# Nanobody swaps against a ribonuclease P protein

The target is the ribonuclease P protein component from Alphaproteobacteria.

Target sequence: MRRRADFLALRQAQGCSTKSFLAVKRPRNDDDSTIRFGFTVTKKIGKAVRRNRIRRRLREAARAVGPGHGEPGCDYVLIARAAAADRGWSALLDDLRRALLSLARNPK

Starting nanobody, numbered sequentially along the chain: QWQLVESGGGLVQAGGSLRLSCTASGRISNLVAEGWYRQTAGNEREWVAYIYSDGSTEYADSVKGRFTISRDNAKNTVYLQMNSLKPEDTAVYYCAAVTELSSTENYLTLKISWGQGTPVTVSS

Every structure and binding outcome here is a computer prediction, not a measurement.

## The CDR3 strand and its surroundings

Problem: Should I expect the binder swaps N106L and K111H, both in CDR3, to leave predicted binding intact, or change it?

Solution: They leave it about intact. The binder's L106 keeps the backbone hydrogen bond to target F39 but loses asparagine's bond to target R55, while H111 settles against target S33 and T34. These changes may cancel, or may simply matter little. The starting design remains the template, the design on which the next candidate is built.

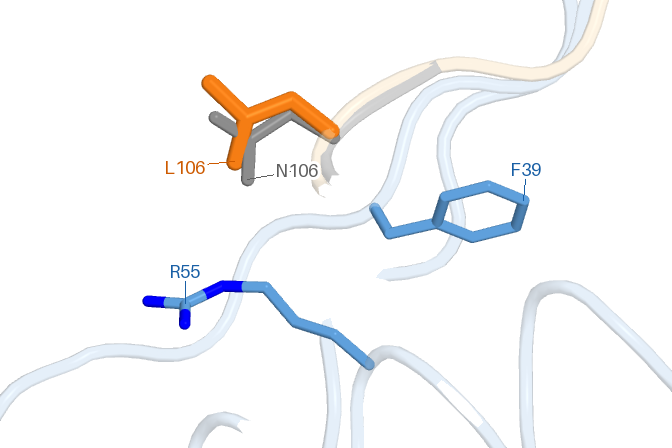
N106L beside target F39 and R55, with the old side chain gray, the new one orange and target residues blue. The close-ups each come from a single predicted structure, whose polar contacts are dashed; the text follows the consensus of the predictions, so the two can differ.

Problem: Do L108A and L110V hurt the binder's predicted binding?

Solution: Yes, badly. In the template, these CDR3 leucines pair their backbones with target F37 and I35. The L108 side chain nestles among target F37, F39, A62 and R63, and L110 covers target G66 and P67. With both shortened, the binder cannot be placed reliably. Lost hydrophobic packing is a likely cause, though neither swap can be singled out. The template stays.

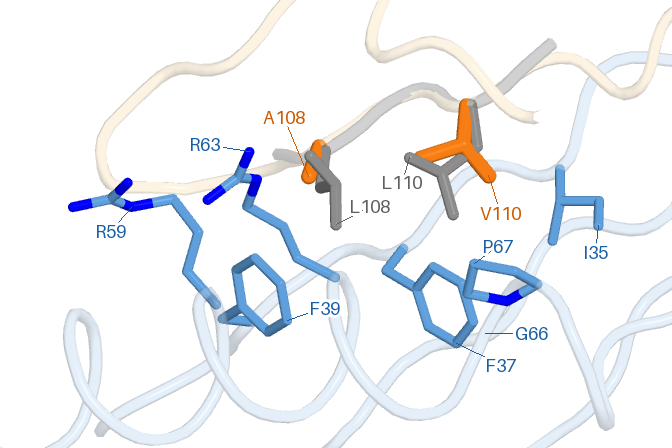
L108A and L110V with target I35, F37, F39, R59, R63, G66 and P67.

Problem: Would you expect V32Y in CDR1 and Y107R in CDR3 to loosen the binder's modelled hold?

Solution: Yes, it loosens greatly. The template's V32 rests on target R63, and its Y107 lies over target G38. The candidate has no dependable bound structure, so contacts cannot explain the drop. Extra bulk at 32 and a positive charge near an arginine-rich surface are both plausible causes. Neither swap is kept.

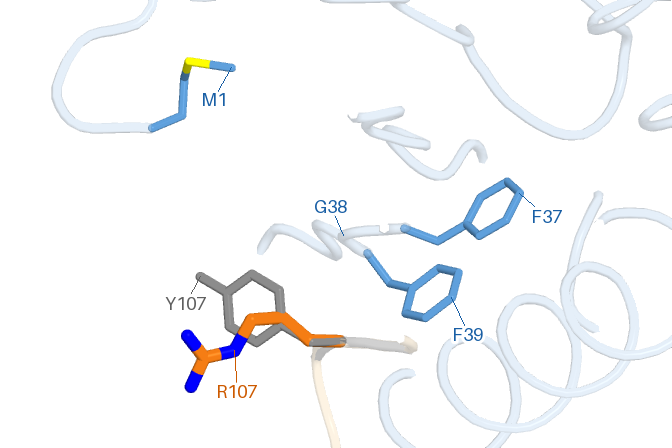
Y107R with target M1, F37, G38 and F39.

Problem: What do Y50D in CDR2 and L108K in CDR3 do to predicted affinity?

Solution: They lower it sharply. D50 trades tyrosine's packing against target P67 and G68 for a hydrogen bond to the G68 backbone. K108 keeps its backbone pairing but loses side-chain contact with target F37 and brings a positive charge beside target R59 and R63. Hydrogen bonds to target H69 and R55 also go, despite new contacts with both. Either added charge may be costly at a site of nonpolar packing, and the template stands.

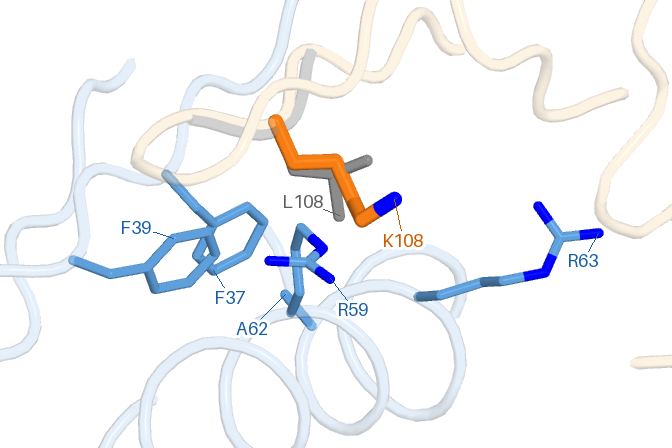
L108K with target F37, F39, R59, A62 and R63.

Problem: Should I expect L101I and L110Y in CDR3 to change computed binding?

Solution: Yes, for the worse. Binder position 101 only grazes target T34 with either side chain. Y110 keeps the backbone bond to target I35, but leaves target G66 and reaches target F37, which the binder's L108 side chain stops touching. The larger ring may fit this space less well than leucine. Both swaps are dropped.

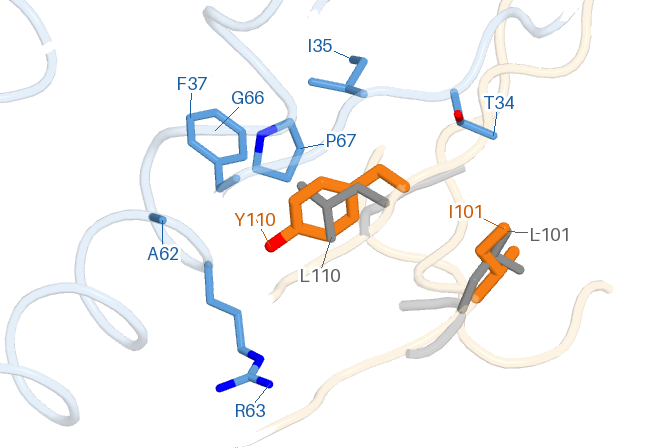
L110Y and L101I with target T34, I35, F37, G66 and P67.

## Around the target's R59–R63 helix

Problem: Does S103T in CDR3 hurt predicted binding?

Solution: No, it is essentially unchanged. The binder's serine only brushes target R59, while threonine, with its extra methyl group, rests against it. That small added contact appears to be worth little, and the template keeps S103.

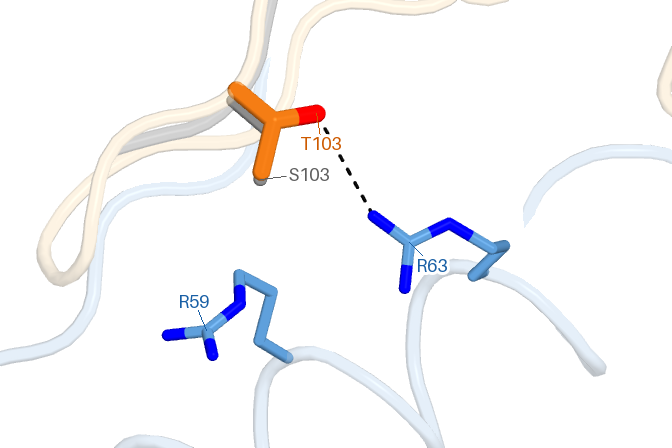
S103T with target R59 and R63.

Problem: Would you expect S103Q and L110I to loosen the predicted hold?

Solution: Yes, it loosens. Q103 gains hydrogen bonds to target R59 and R63, while I110 stays on target P67 but loses G66. At target H69, packing by binder W47 replaces a hydrogen bond from binder E58. Isoleucine branches closer to the backbone than leucine and may suit the site less well, though this pair does not isolate it. The template is unchanged.

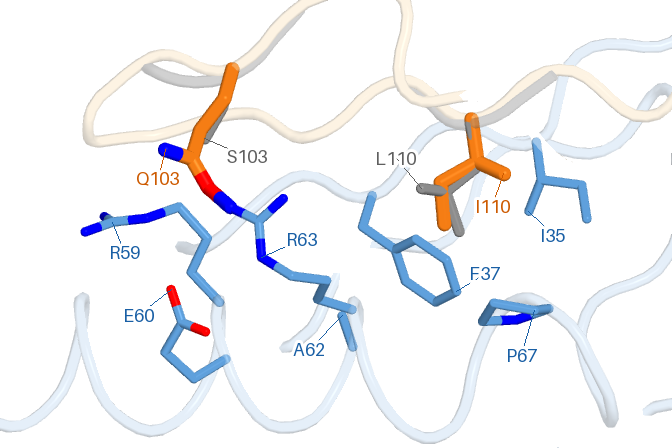
L110I and S103Q with target I35, F37, R59, R63 and P67.

Problem: What do E100Y and Y107W in CDR3 do to modelled affinity?

Solution: They lower it. Y100 leans on target R63 where glutamate forms a salt bridge. W107 spreads over target R36, F37 and G38, where tyrosine covers only G38. The broader contact may fail to repay the lost polar interaction, or either ring may be awkward to accommodate. Neither is carried forward.

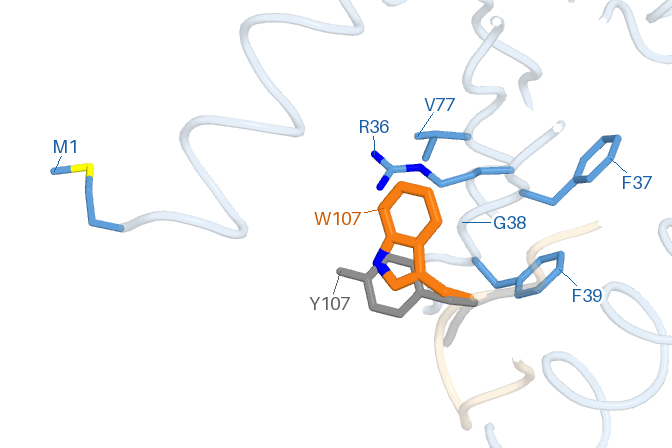
Y107W with target M1, R36, F37, G38, F39 and V77.

Problem: Should I expect V32W in CDR1 and T104Q in CDR3 to leave predicted binding intact, or change it?

Solution: They change it, much for the worse. W32 adds a hydrogen bond to the backbone of target R63 and reaches target P67, while binder position 104 hardly meets target R59 either way. Target R55 exchanges its bond to binder N106 for a salt bridge with binder E105. These contacts do not explain the loss, but both candidates with a large aromatic at 32 fare very poorly, suggesting limited room. The template stays.

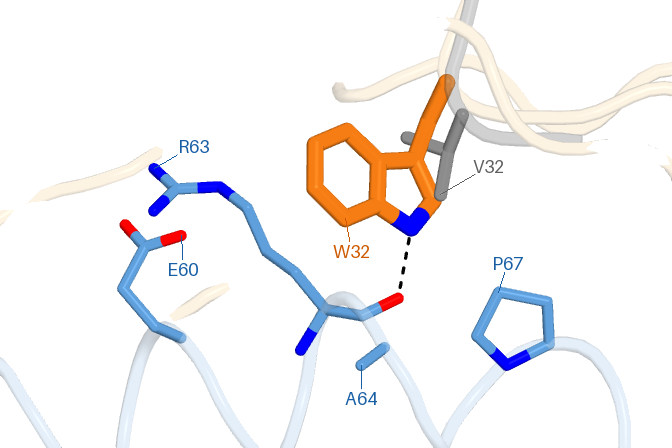
V32W with target E60, R63, A64 and P67.

Problem: Does L110Y on its own hurt computed binding?

Solution: Yes, it does. Tyrosine keeps the backbone pairing with target I35 and adds a hydrogen bond to the backbone of target R63. However, contact with target G66 disappears, and the binder's L108 side chain again comes off target F37. Here the cost belongs to position 110 alone. Together with the valine and isoleucine candidates, this suggests a site that prefers leucine's shape, and L110 remains.

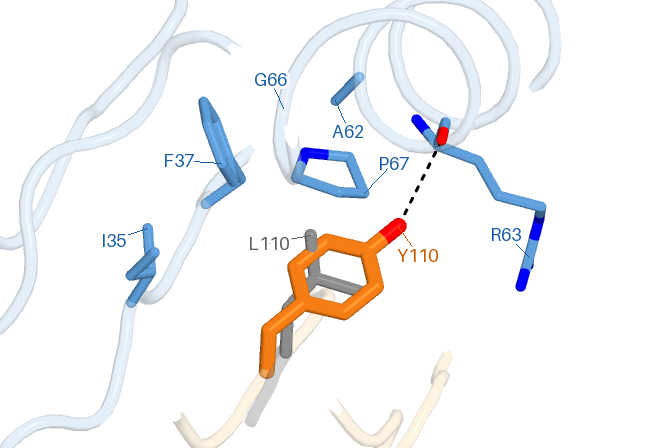
L110Y with target I35, F37, A62, R63, G66 and P67.

Problem: Would you expect S103E to loosen the binder's modelled hold?

Solution: No, the hold is about the same. Glutamate forms salt bridges with target R59 and R63 but also sits near the negative target E60. Repulsion and the cost of shedding water may offset the bridges, or this position may contribute little whatever it carries. The swap is not adopted.

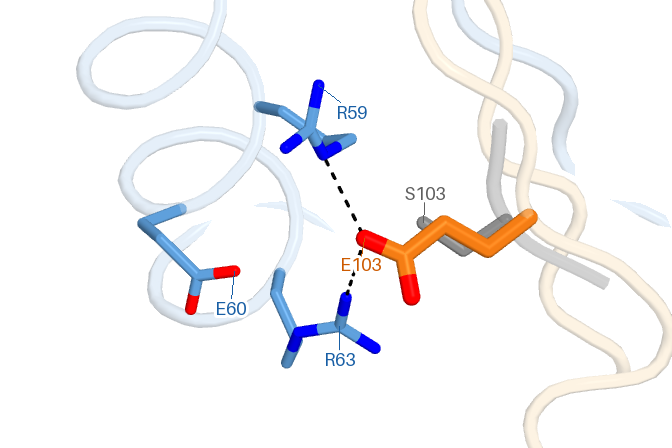
S103E with target R59, E60 and R63.

## The target's P67 loop and the neighboring CDR3 contacts

Problem: What does Y52F in CDR2 do to predicted affinity?

Solution: It raises it. Without its hydroxyl, the binder's ring still lies on target P67 and now also meets target A64. The gain comes even though binder E58 loses its hydrogen bond to target H69. A wholly nonpolar ring probably suits this alanine and proline patch better. The Y52F candidate becomes the template.

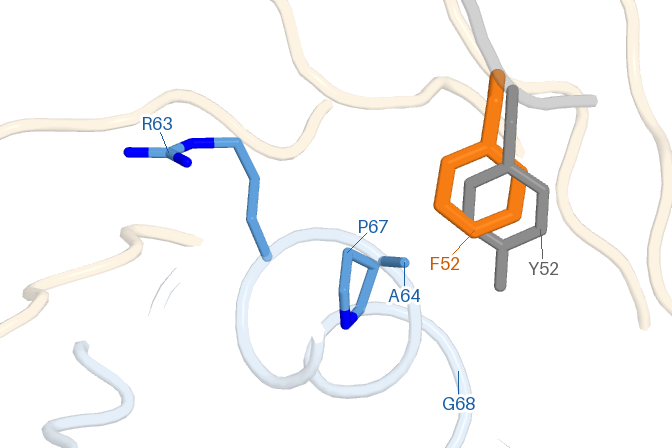
Y52F with target R63, A64, P67 and G68.

Problem: Should I expect F52W and L108V to alter the new template's predicted binding?

Solution: Yes, for the worse. W52 retains target A64 and P67 and adds a hydrogen bond to the backbone of target R63. V108 keeps its backbone pairing and touches target F39 and R59, but gives up packing against target F37, A62 and R63. Valine's shorter reach is the likelier cause, although tryptophan may share in it. The template keeps F52 and L108.

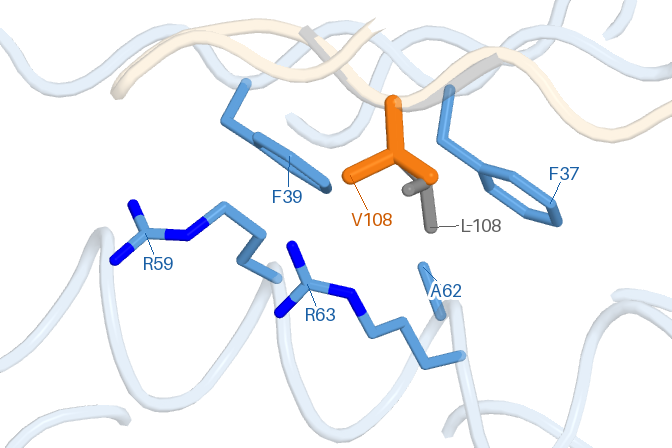
L108V with target F37, F39, R59, A62 and R63.

Problem: Do E58N in CDR2 and S103K in CDR3 hurt modelled binding?

Solution: No, it is essentially unchanged. In this template, binder E58 forms a salt bridge with target R97, which N58 scarcely reaches. K103 loses serine's hydrogen bond to target R63 and puts a positive charge near target R59 and R63. Its packing on R59 and a new bond from binder W47 to the backbone of target G68 may compensate, or both positions may just be tolerant. Neither swap is kept.

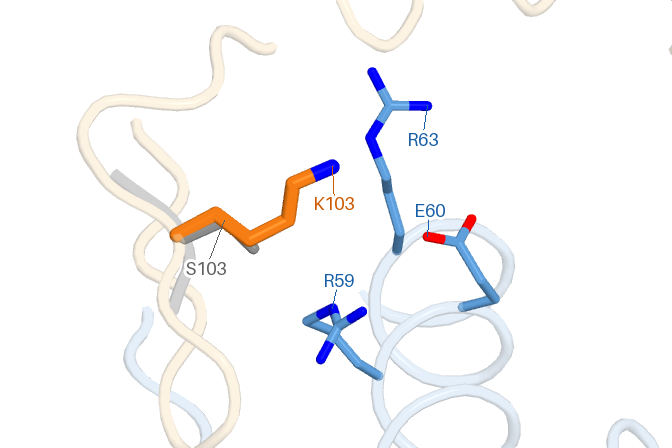
S103K with target R59, E60 and R63.

Problem: Would you expect Y50I in CDR2 and E100T in CDR3 to loosen the predicted hold?

Solution: No, they tighten it. I50 covers target P67 and G68 as tyrosine does, and T100 replaces the salt bridge to target R63 with a hydrogen bond. Binder I112 gains a backbone bond to target S33, while binder Y37 loses its bond to the backbone of target P67. Smaller side chains that preserve these partners may let the binder seat better, but the credit cannot be divided. Both swaps join the template.

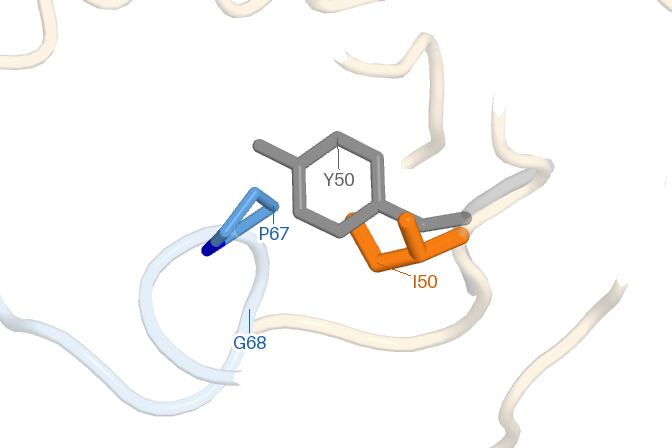
Y50I with target P67 and G68.

Problem: What do S56R in CDR2 and T109Y in CDR3 do to computed affinity?

Solution: They raise it. Binder S56 has no stable partner, whereas R56 reaches the backbone of target A64 with a hydrogen bond, despite the like charge of target R97 nearby. Y109 lies against target R36 and gives up threonine's contact with target T34. In the binder's framework, Y37 now meets target P72 and W114 engages target S33.

This wider footprint may outweigh what is lost: the bonds from binder S103 to target R63 and binder I112 to target S33, and L108's packing against target F37. Both swaps enter the template, with their separate effects unknown.

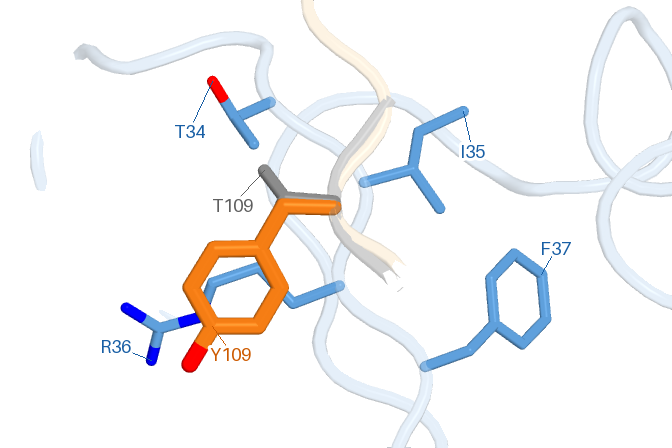
T109Y with target T34, I35, R36 and F37.

Problem: Should I expect A33I in CDR1 and L108G in CDR3 to leave predicted binding intact, or change it?

Solution: They make it far worse. The template's A33 sits against target P67, and its L108 fills the space among target F39, A62 and R63. No trustworthy bound arrangement emerges for the candidate. Glycine removes that side chain and makes the paired backbone more flexible, a plausible cause, though isoleucine may also crowd target P67. The template stays.

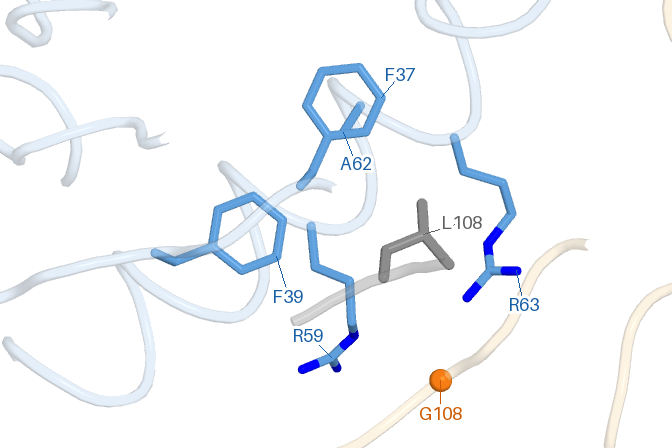
L108G, laid onto the template's pose, with target F37, F39, R59, A62 and R63.

## What this target wants from a binder

The best design carries Y50I, Y52F, S56R, E100T and T109Y. It is predicted to bind far better than the starting nanobody, and its interface is modelled with confidence.

Final sequence: QWQLVESGGGLVQAGGSLRLSCTASGRISNLVAEGWYRQTAGNEREWVAIIFSDGRTEYADSVKGRFTISRDNAKNTVYLQMNSLKPEDTAVYYCAAVTTLSSTENYLYLKISWGQGTPVTVSS

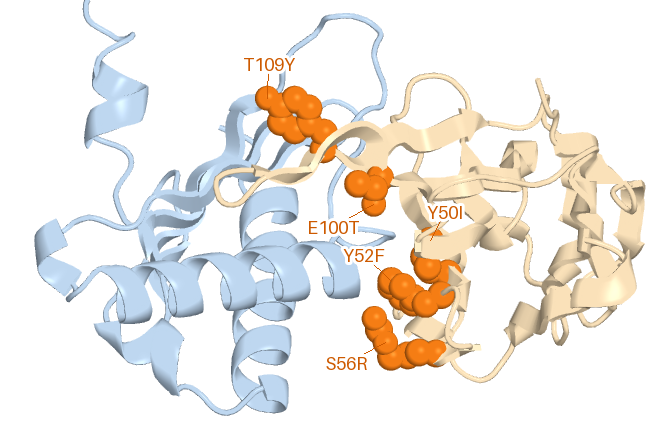
The whole final complex, with the target pale blue, the binder pale orange and the side chains that differ from the start as orange spheres.

The predictions favor a CDR3 that runs along the target's strand, with the backbones of binder positions 106, 108 and 110 bonded to target F39, F37 and I35. They favor leucine at both 108 and 110. Every candidate that replaces either fares worse, although only L110Y is tested alone.

Around target A64, P67 and G68, they favor nonpolar side chains of moderate size: phenylalanine at binder position 52, and isoleucine at 50 in combination with threonine at 100, which hydrogen bonds to target R63. Binder R56 and Y109 are favored as a pair, reaching the target's A64 backbone and R36. Binder position 103 appears tolerant, with neither charge bringing a gain.

The predictions argue against shrinking or charging binder position 108. From paired swaps only, they also caution against aspartate at 50, larger residues at 32 and 33, and arginine or tryptophan at 107. Extra hydrogen bonds and salt bridges do not reliably improve predicted binding here, and a close nonpolar fit beside the paired backbone appears to matter more.